The target is a DinB-like domain-containing protein from Lewinellaceae. Its site centers on a helix near the C-terminus, where small and nonpolar side chains lead toward a positively charged end, flanked by the N-terminal helix and a stretch of strands and loops.

Target sequence: MSFPLQVLRQTRRNMLRLCDSLTLEQLNLIPAEMNNNLLWNVGHVIATQQLLCYGLGNQPIPLPADFIERYRKGSRPTAAASGAEWTYIKSRLESTVDEFENDLRSLDFSNFREYETSYGTKLLNIGQALSFNNVHEGMHLGNMIVMRKMV

The starting design is a 69-residue minibinder with two helices: DEDEDEWFDKIMEQIFEIIAQSFERILYDLLENGKISAKEFYKQLYVYYNYVENYFEKLEKISKKVKKK

Predicted structure:
């Protein structure tokens, strides 16, 4: 397992641990001075990883399109998510990493769509996309640690 | 609880290192493959560090406004 995949897996485990003791009400609470909640942040990192890796990697996204649209950049919580939705999201924290690791071995990500990040850095291949995803998920984990103190 | 707070502090310190290492990995790969110059490499590196530090400082400020339960 490559170092960037080890980082992704550990980041996802930290997110799971951070949320595992929380009630559905706490997961849905939007803290003062913020615009989203813990549940959204978890869904968002899952959706974004799919877009950065499979979307830019020119492979079918293996999650439902309505899930991606519900949690991608530009979305926000509009109603409290159900326990069933949280169960789905929580199960995807580790399973999407497992699936991506297998797909890296079996699928062709070399027809990569070049992408310029908001920092001006270009992503030219799947390895760079994975590393950038680790930047993104690290920032969201930091958000979540602060948010957890407010719920 | 108090053990949870220590864990949070430890993970916050590690997050900064993880972000820096991940971004450096992208920039080194671009530099080694001739996609950016050394000048551009250092420019982007400093932009990233400054942005990330400011971002975490903002989060810390928000956290200090909230009493712990």
């Amino acid at each position: 397992m490559s170092f960037p995949l080890q980082v992704l897996r550990q980041t996802r485990r930290n997110m799971l641990r951070l949320c595992d003791s929380l009630t559905l009400e706490q997961l849905n609470l939007i803290p003062a001075e913020m615009n989203n909640n813990l549940l959204w942040n978890v869904g968002h990192v899952i959706a974004t990883q799919q877009l950065l890796c499979y979307g830019l990697g020119n492979q079918p996204i293996p999650l439902p399109a309505d899930f991606i649209e519900r949690y991608r950049k530009g979305s926000r919580p509009t109603a409290a998510a159900s326990g069933a939705e949280w169960t789905y999201i929580k199960s995807r924290l580790e399973s999407t990493v497992d699936e991506f690791e297998n797909d890296l071995r079996s699928l062709d990500f070399s027809n990569f769509r070049e992408y310029e990040t908001s920092y001006g850095t270009k992503l030219l291949n799947i390895g760079q996309a994975l590393s950038f995803n680790n930047v993104h998920e690290g920032m969201h984990l930091g958000n979540m640690i602060v948010m957890r103190k407010m719920v | 609880d108090e053990d949870e707070d220590e864990w949070f502090d430890k993970i916050m310190e590690q997050i900064f290192e993880i972000i820096a290492q991940s971004f450096e990995r992208i920039l080194y790969d671009l530099l080694e493959n001739g996609k950016i110059s050394a000048k551009e490499f250092y420019k982007q590196l400093y932009v990233y560090y400054n942005y990330v530090e400011n971002y975490f400082e903002k989060l810390e400020k928000i956290s200090k406004k909230v009493k712990k339960k």

All structures and effects on binding described here are computed, not measured in an experiment. Each variant is built on and compared with the incumbent, the best design so far.

## Variant 1

S22Q, Q44N, F56L and K65L give a large predicted loss. Binder Gln22 gains hydrogen bonds to target Ser131 and Asn134, but the shorter binder Asn44 loses its predecessor's bond to target Thr121. The other two positions had little contact to lose. New hydrogen bonds evidently need not improve a design.

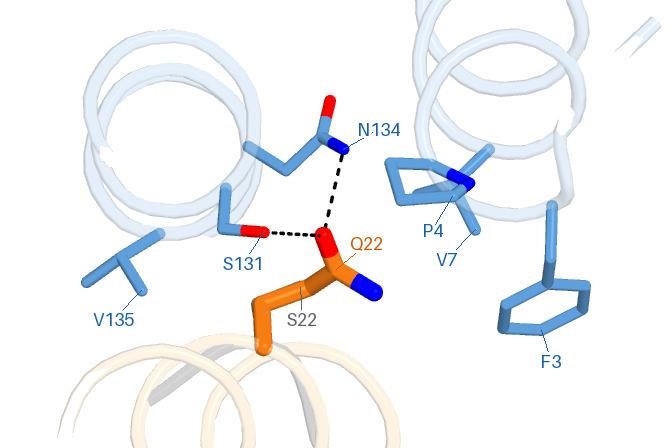
S22Q beside target Ser131, Asn134 and Val135, with the old side chain gray, the new one orange and target residues blue. In every panel, a dashed line is a polar contact in that particular model; the discussion ignores those that don't recur across predictions.

## Variant 2

M12Q, R25Y, L59R and V66I are predicted to destabilize the complex greatly, and no reliable pose emerges. In the incumbent, binder Met12 and Leu59 cover target Gly142, Ile145 and Val146. Polar replacements plausibly suit this greasy patch poorly, though neither is tested alone.

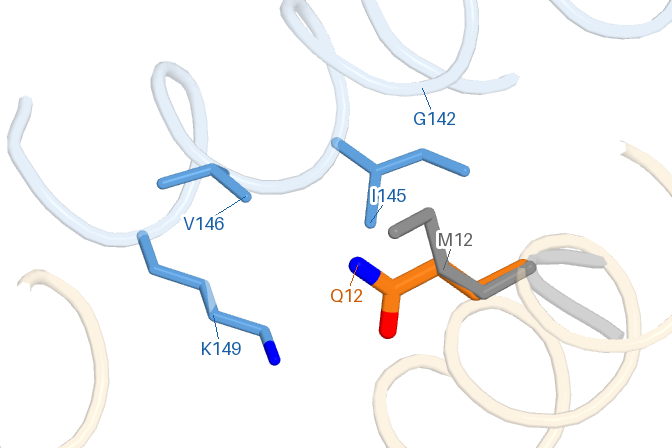
M12Q near target Gly142, Ile145 and Val146.

## Variant 3

With I19W and L30W, the predicted loss is large and the binder's placement uncertain. Binder Ile19 had fitted against target Val135, Gly138 and Met139, and binder Leu30 against target Leu124 and Gln128. One or both tryptophans may be too bulky.

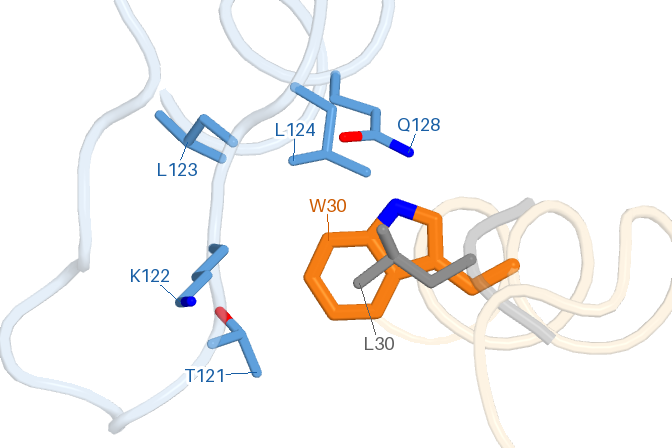
L30W near target Leu124 and Gln128.

## Variant 4

E4R and F56N also bring a large predicted loss, without a dependable model of the complex. Reversing the charge of binder Glu4 removes its salt bridge to target Arg148. Binder Phe56 only grazed the target, so its replacement might matter through the binder's own packing.

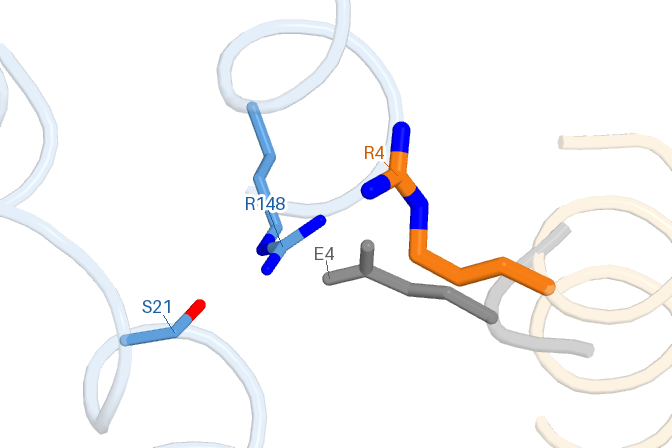
E4R near target Ser21 and Arg148.

## Variant 5

I19F and F23M are predicted to destabilize the complex severely. Binder Phe19 keeps isoleucine's partners, while binder position 23 moves from target Val135 to Thr121. Binder Arg25 and Asp29 lose their contacts with target Pro4 and Gln128, suggesting that the first helix sits differently.

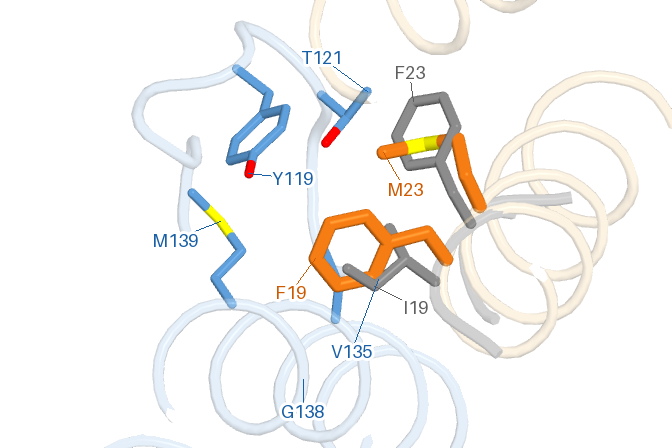
I19F and F23M near target Thr121, Val135, Gly138 and Met139.

## Variant 6

A large predicted loss follows I26T, Y48T, I62M and K65G. Binder Ile26 touched target Leu123, Gln128, Ser131 and Phe132, whereas threonine reaches only Gln128. Binder Thr48 scarcely meets target Tyr119, and binder position 62 trades target Met150 for Val146. Reduced nonpolar burial is a likely cause.

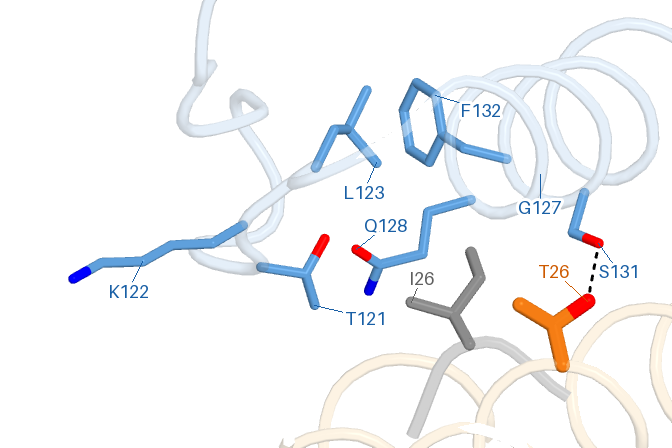
I26T among target Leu123, Gln128, Ser131 and Phe132.

## Variant 7

I11L and Q44K are predicted to stabilize the complex, and this variant becomes the incumbent. Binder Leu11 keeps target Ile145 and exchanges Leu141 for Asn14. Binder Lys44 hydrogen-bonds to the backbone of target Gly120, replacing the bond to Thr121.

Binder Glu4 switches from target Arg148 to Arg17, while binder Asp5 and Asp9 pair with target Arg148 and Lys149. These salt bridges may help, but neither substitution can be credited alone.

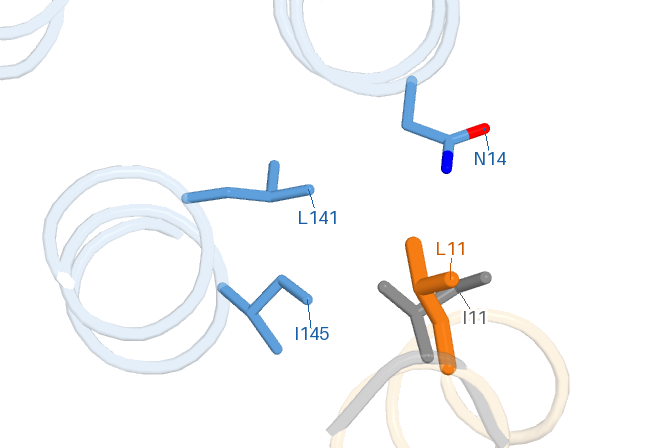
I11L near target Asn14, Leu141 and Ile145.

## Variant 8

M12I and Y51W produce a predicted loss. Binder Ile12 holds target Ile145 but no longer reaches Gly142, perhaps because it branches close to the backbone. Binder Trp51 adds target Met139 to its Tyr119 contact, yet the incumbent's new salt bridges disappear.

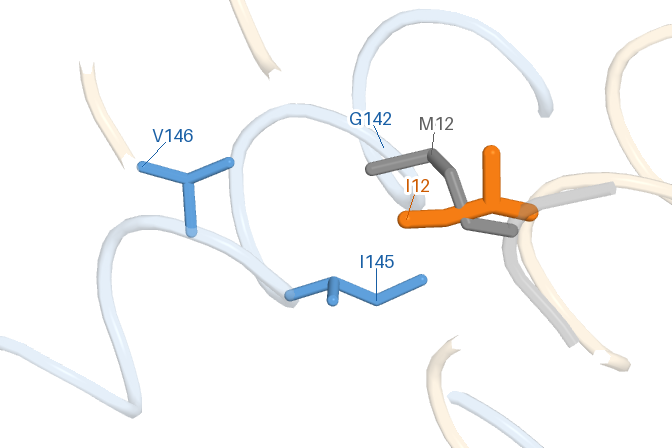
M12I near target Gly142, Ile145 and Val146.

## Variant 9

Y55F, I62L, S63R and V66R are predicted to destabilize the complex sharply, leaving the pose unresolved. Binder Tyr55 had hydrogen-bonded to target Asn143, and binder positions 62, 63 and 66 had surrounded target Met150. Two arginines near target Lys149 could be repelled, though this remains an inference.

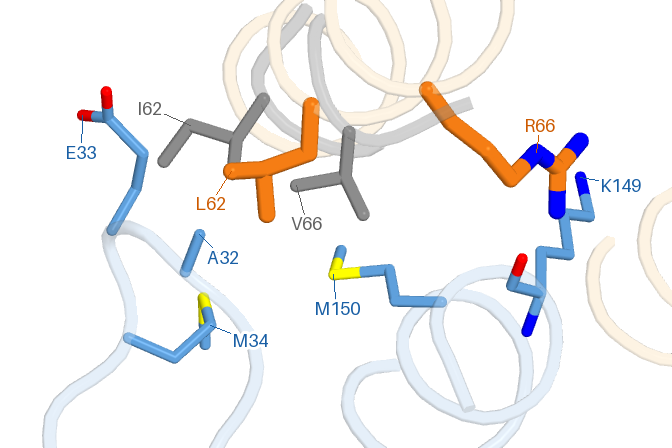
I62L and V66R, laid onto the earlier design's pose, near target Lys149 and Met150.

## Variant 10

For S22T, L59Q, I62V and K65V, the predicted loss is large, with no trustworthy arrangement of the chains. Binder Leu59 had nestled against target Met34, Asn143 and Val146, where glutamine may be too polar. Replacing binder Lys65 also removes a salt bridge to target Glu33.

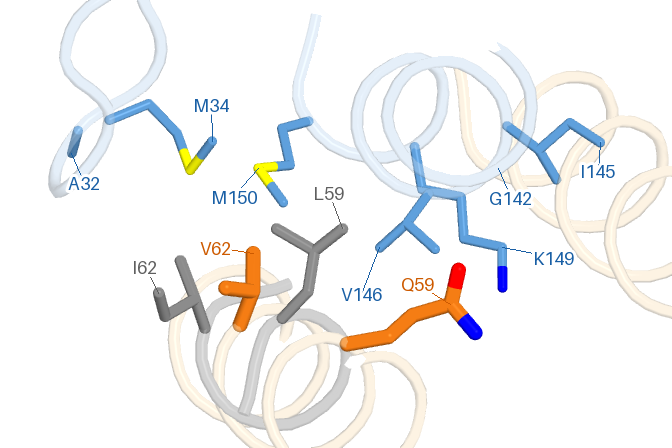
L59Q and I62V, laid onto the earlier design's pose, near target Met34, Val146 and Met150.

## Variant 11

D5F, F8Y, R25K and E60W lead to a large predicted loss. Binder Asp5 and Glu60 had formed salt bridges with target Arg148 and Lys149, which aromatic rings cannot replace. Binder Tyr8 retains most of phenylalanine's partners, but binder Lys25 leaves target Pro4. Losing both acids may be the main cost.

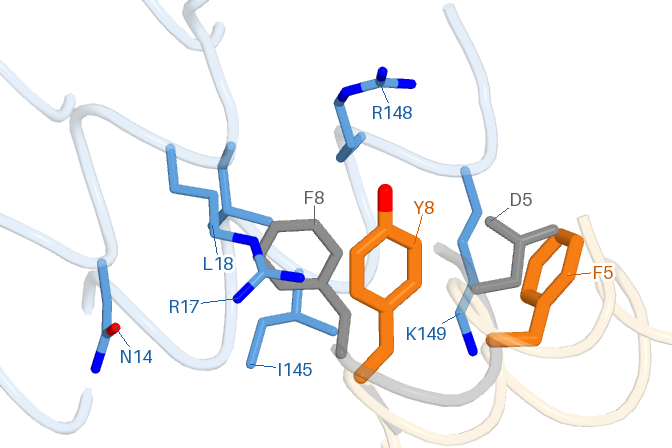
F8Y and D5F near target Leu18, Ile145, Arg148 and Lys149.

## Variant 12

E60Y, S63M, V66I and K67G leave predicted stability about unchanged, so the incumbent stays. Binder positions 60 and 67 lose touch with the target, while binder Met63 reaches target Val146 and Lys149, and binder Ile66 keeps target Met150. The Glu60 salt bridge thus appears dispensable in this combination.

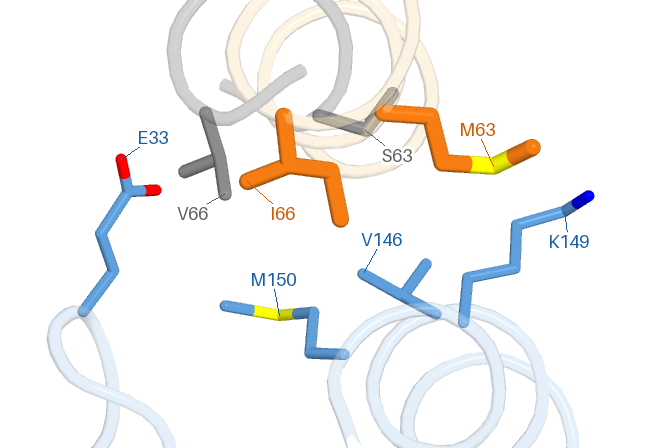
V66I and S63M near target Val146, Lys149 and Met150, with the old binder laid onto the new pose.

## Variant 13

M12L, Y51G, Y55W and F56I are predicted to destabilize the complex. Binder Leu12 and Trp55 preserve the old contacts, but binder Gly51 gives up target Tyr119, and binder Ile56 gives up target Met139 and Gly142. Glycine may also weaken the binder's helix.

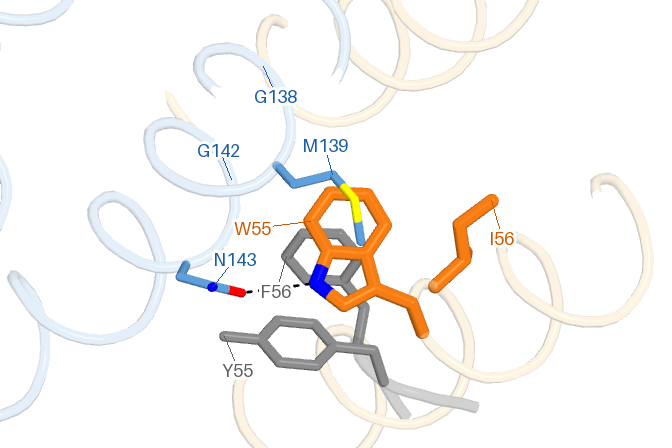
Y55W and F56I near target Met139, Gly142 and Asn143.

## Variant 14

D5N and F8D make little predicted difference and are not kept. Binder Asn5 loses the salt bridge to target Arg148, and binder Asp8 takes it over. Aspartate still touches target Ile145, though not Arg17 or Leu18, so the ring at binder position 8 seems replaceable.

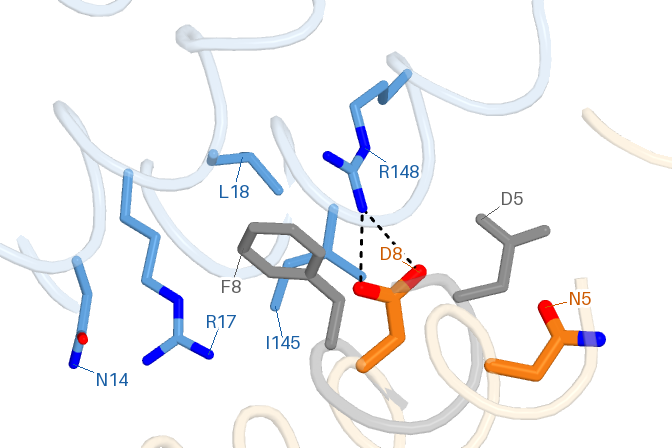
F8D and D5N near target Arg17, Ile145 and Arg148.

## Variant 15

W7R, F8D, Y48F and Y55F yield a predicted gain, making this the incumbent. Binder Phe48 adds target Met139 to its contacts with Tyr119 and Val135. Binder Phe55 rests on target Met139 and Asn143, without tyrosine's hydrogen bond. Farther off, binder Asp29 gains a bond to target Asn125, and binder Glu4 returns to target Arg148.

Phenylalanines may suit this largely nonpolar surface, but the contacts explain the gain only partly. Binder Asp8 keeps just target Ile145, and binder Arg7 lies against the like-charged target Arg17.

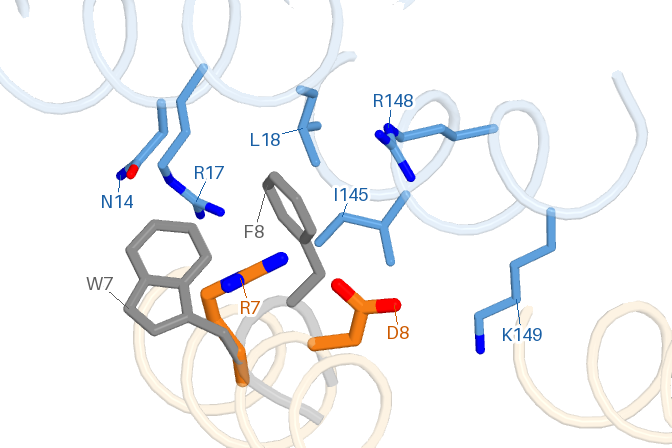
F8D and W7R near target Arg17, Ile145 and Arg148.

## Variant 16

R7Y and L27F result in a predicted loss. Binder Tyr7 removes the like-charge pairing and hydrogen-bonds to target Asn14, while binder Phe27 settles on target Thr121. However, binder Ile26 loses target Leu123, and binder Phe48 loses target Val135 and Met139. That disturbed packing may outweigh the local benefits.

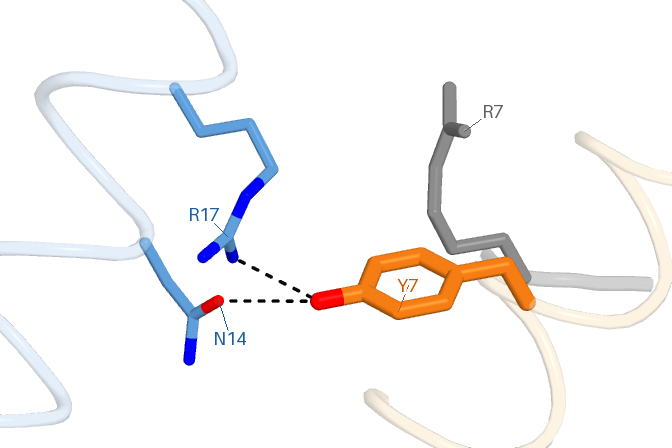
R7Y near target Asn14 and Arg17.

## Variant 17

With I15V and I19M, predicted stability is essentially the same, and the incumbent stands. Binder Val15 retains target Gly138 and Leu141 and adds Gly142, while binder Met19 keeps all of isoleucine's partners. Both positions seem to tolerate modest nonpolar exchanges.

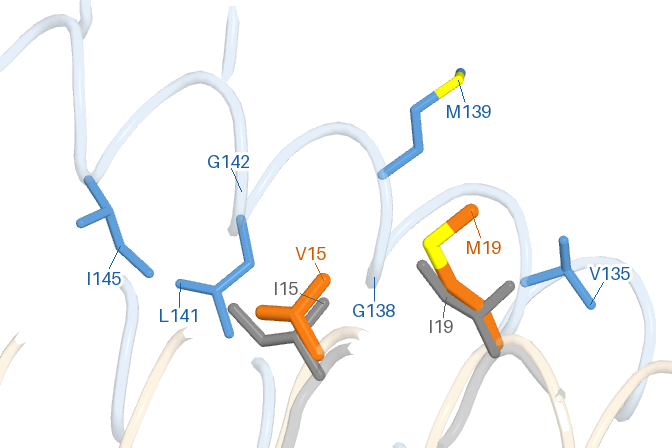
I15V and I19M near target Val135, Gly138, Met139 and Leu141.

## The resulting design

The best design is variant 15, carrying W7R, F8D, I11L, Q44K, Y48F and Y55F. It shows a large predicted gain over the start, with a confidently modelled interface.

Final sequence: DEDEDERDDKLMEQIFEIIAQSFERILYDLLENGKISAKEFYKKLYVFYNYVENFFEKLEKISKKVKKK

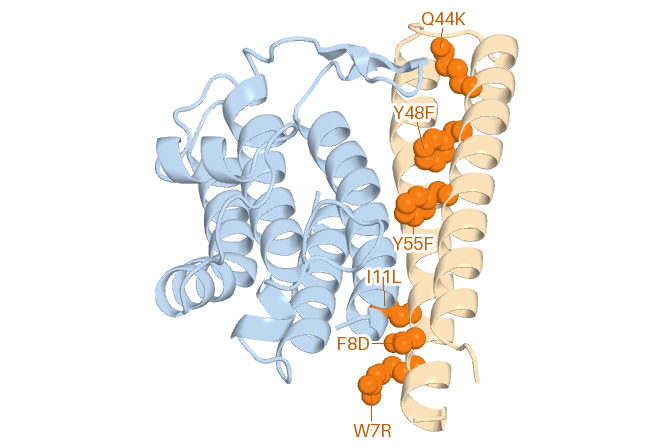
The final complex, with the target pale blue, the binder pale orange and side chains that differ from the start as orange spheres.

The predictions favor a continuous nonpolar face along the target helix from Val135 to Met150. Binder positions 11, 12, 15, 19 and 59 supply aliphatic side chains or methionine, covering target Gly138, Gly142 and their neighbors. Binder Ile26 and Leu30 extend this face to target Phe132 and Leu124, and binder Ile62 and Val66 to target Val146 and Met150. Rings at binder positions 48, 51 and 55 cover target Tyr119 and Met139.

At the edges, the favored design pairs binder Glu4 with target Arg148, binder Asp29 with target Asn125 and Gln128, and binder Lys44 with the backbone of target Gly120.

The predictions disfavor aromatic bulk at binder position 19, polar residues at 12, 26 or 59, and replacing several acids near target Arg148 and Lys149 with rings. Because every variant combines substitutions, these preferences are inferences about combinations rather than established rules for single positions.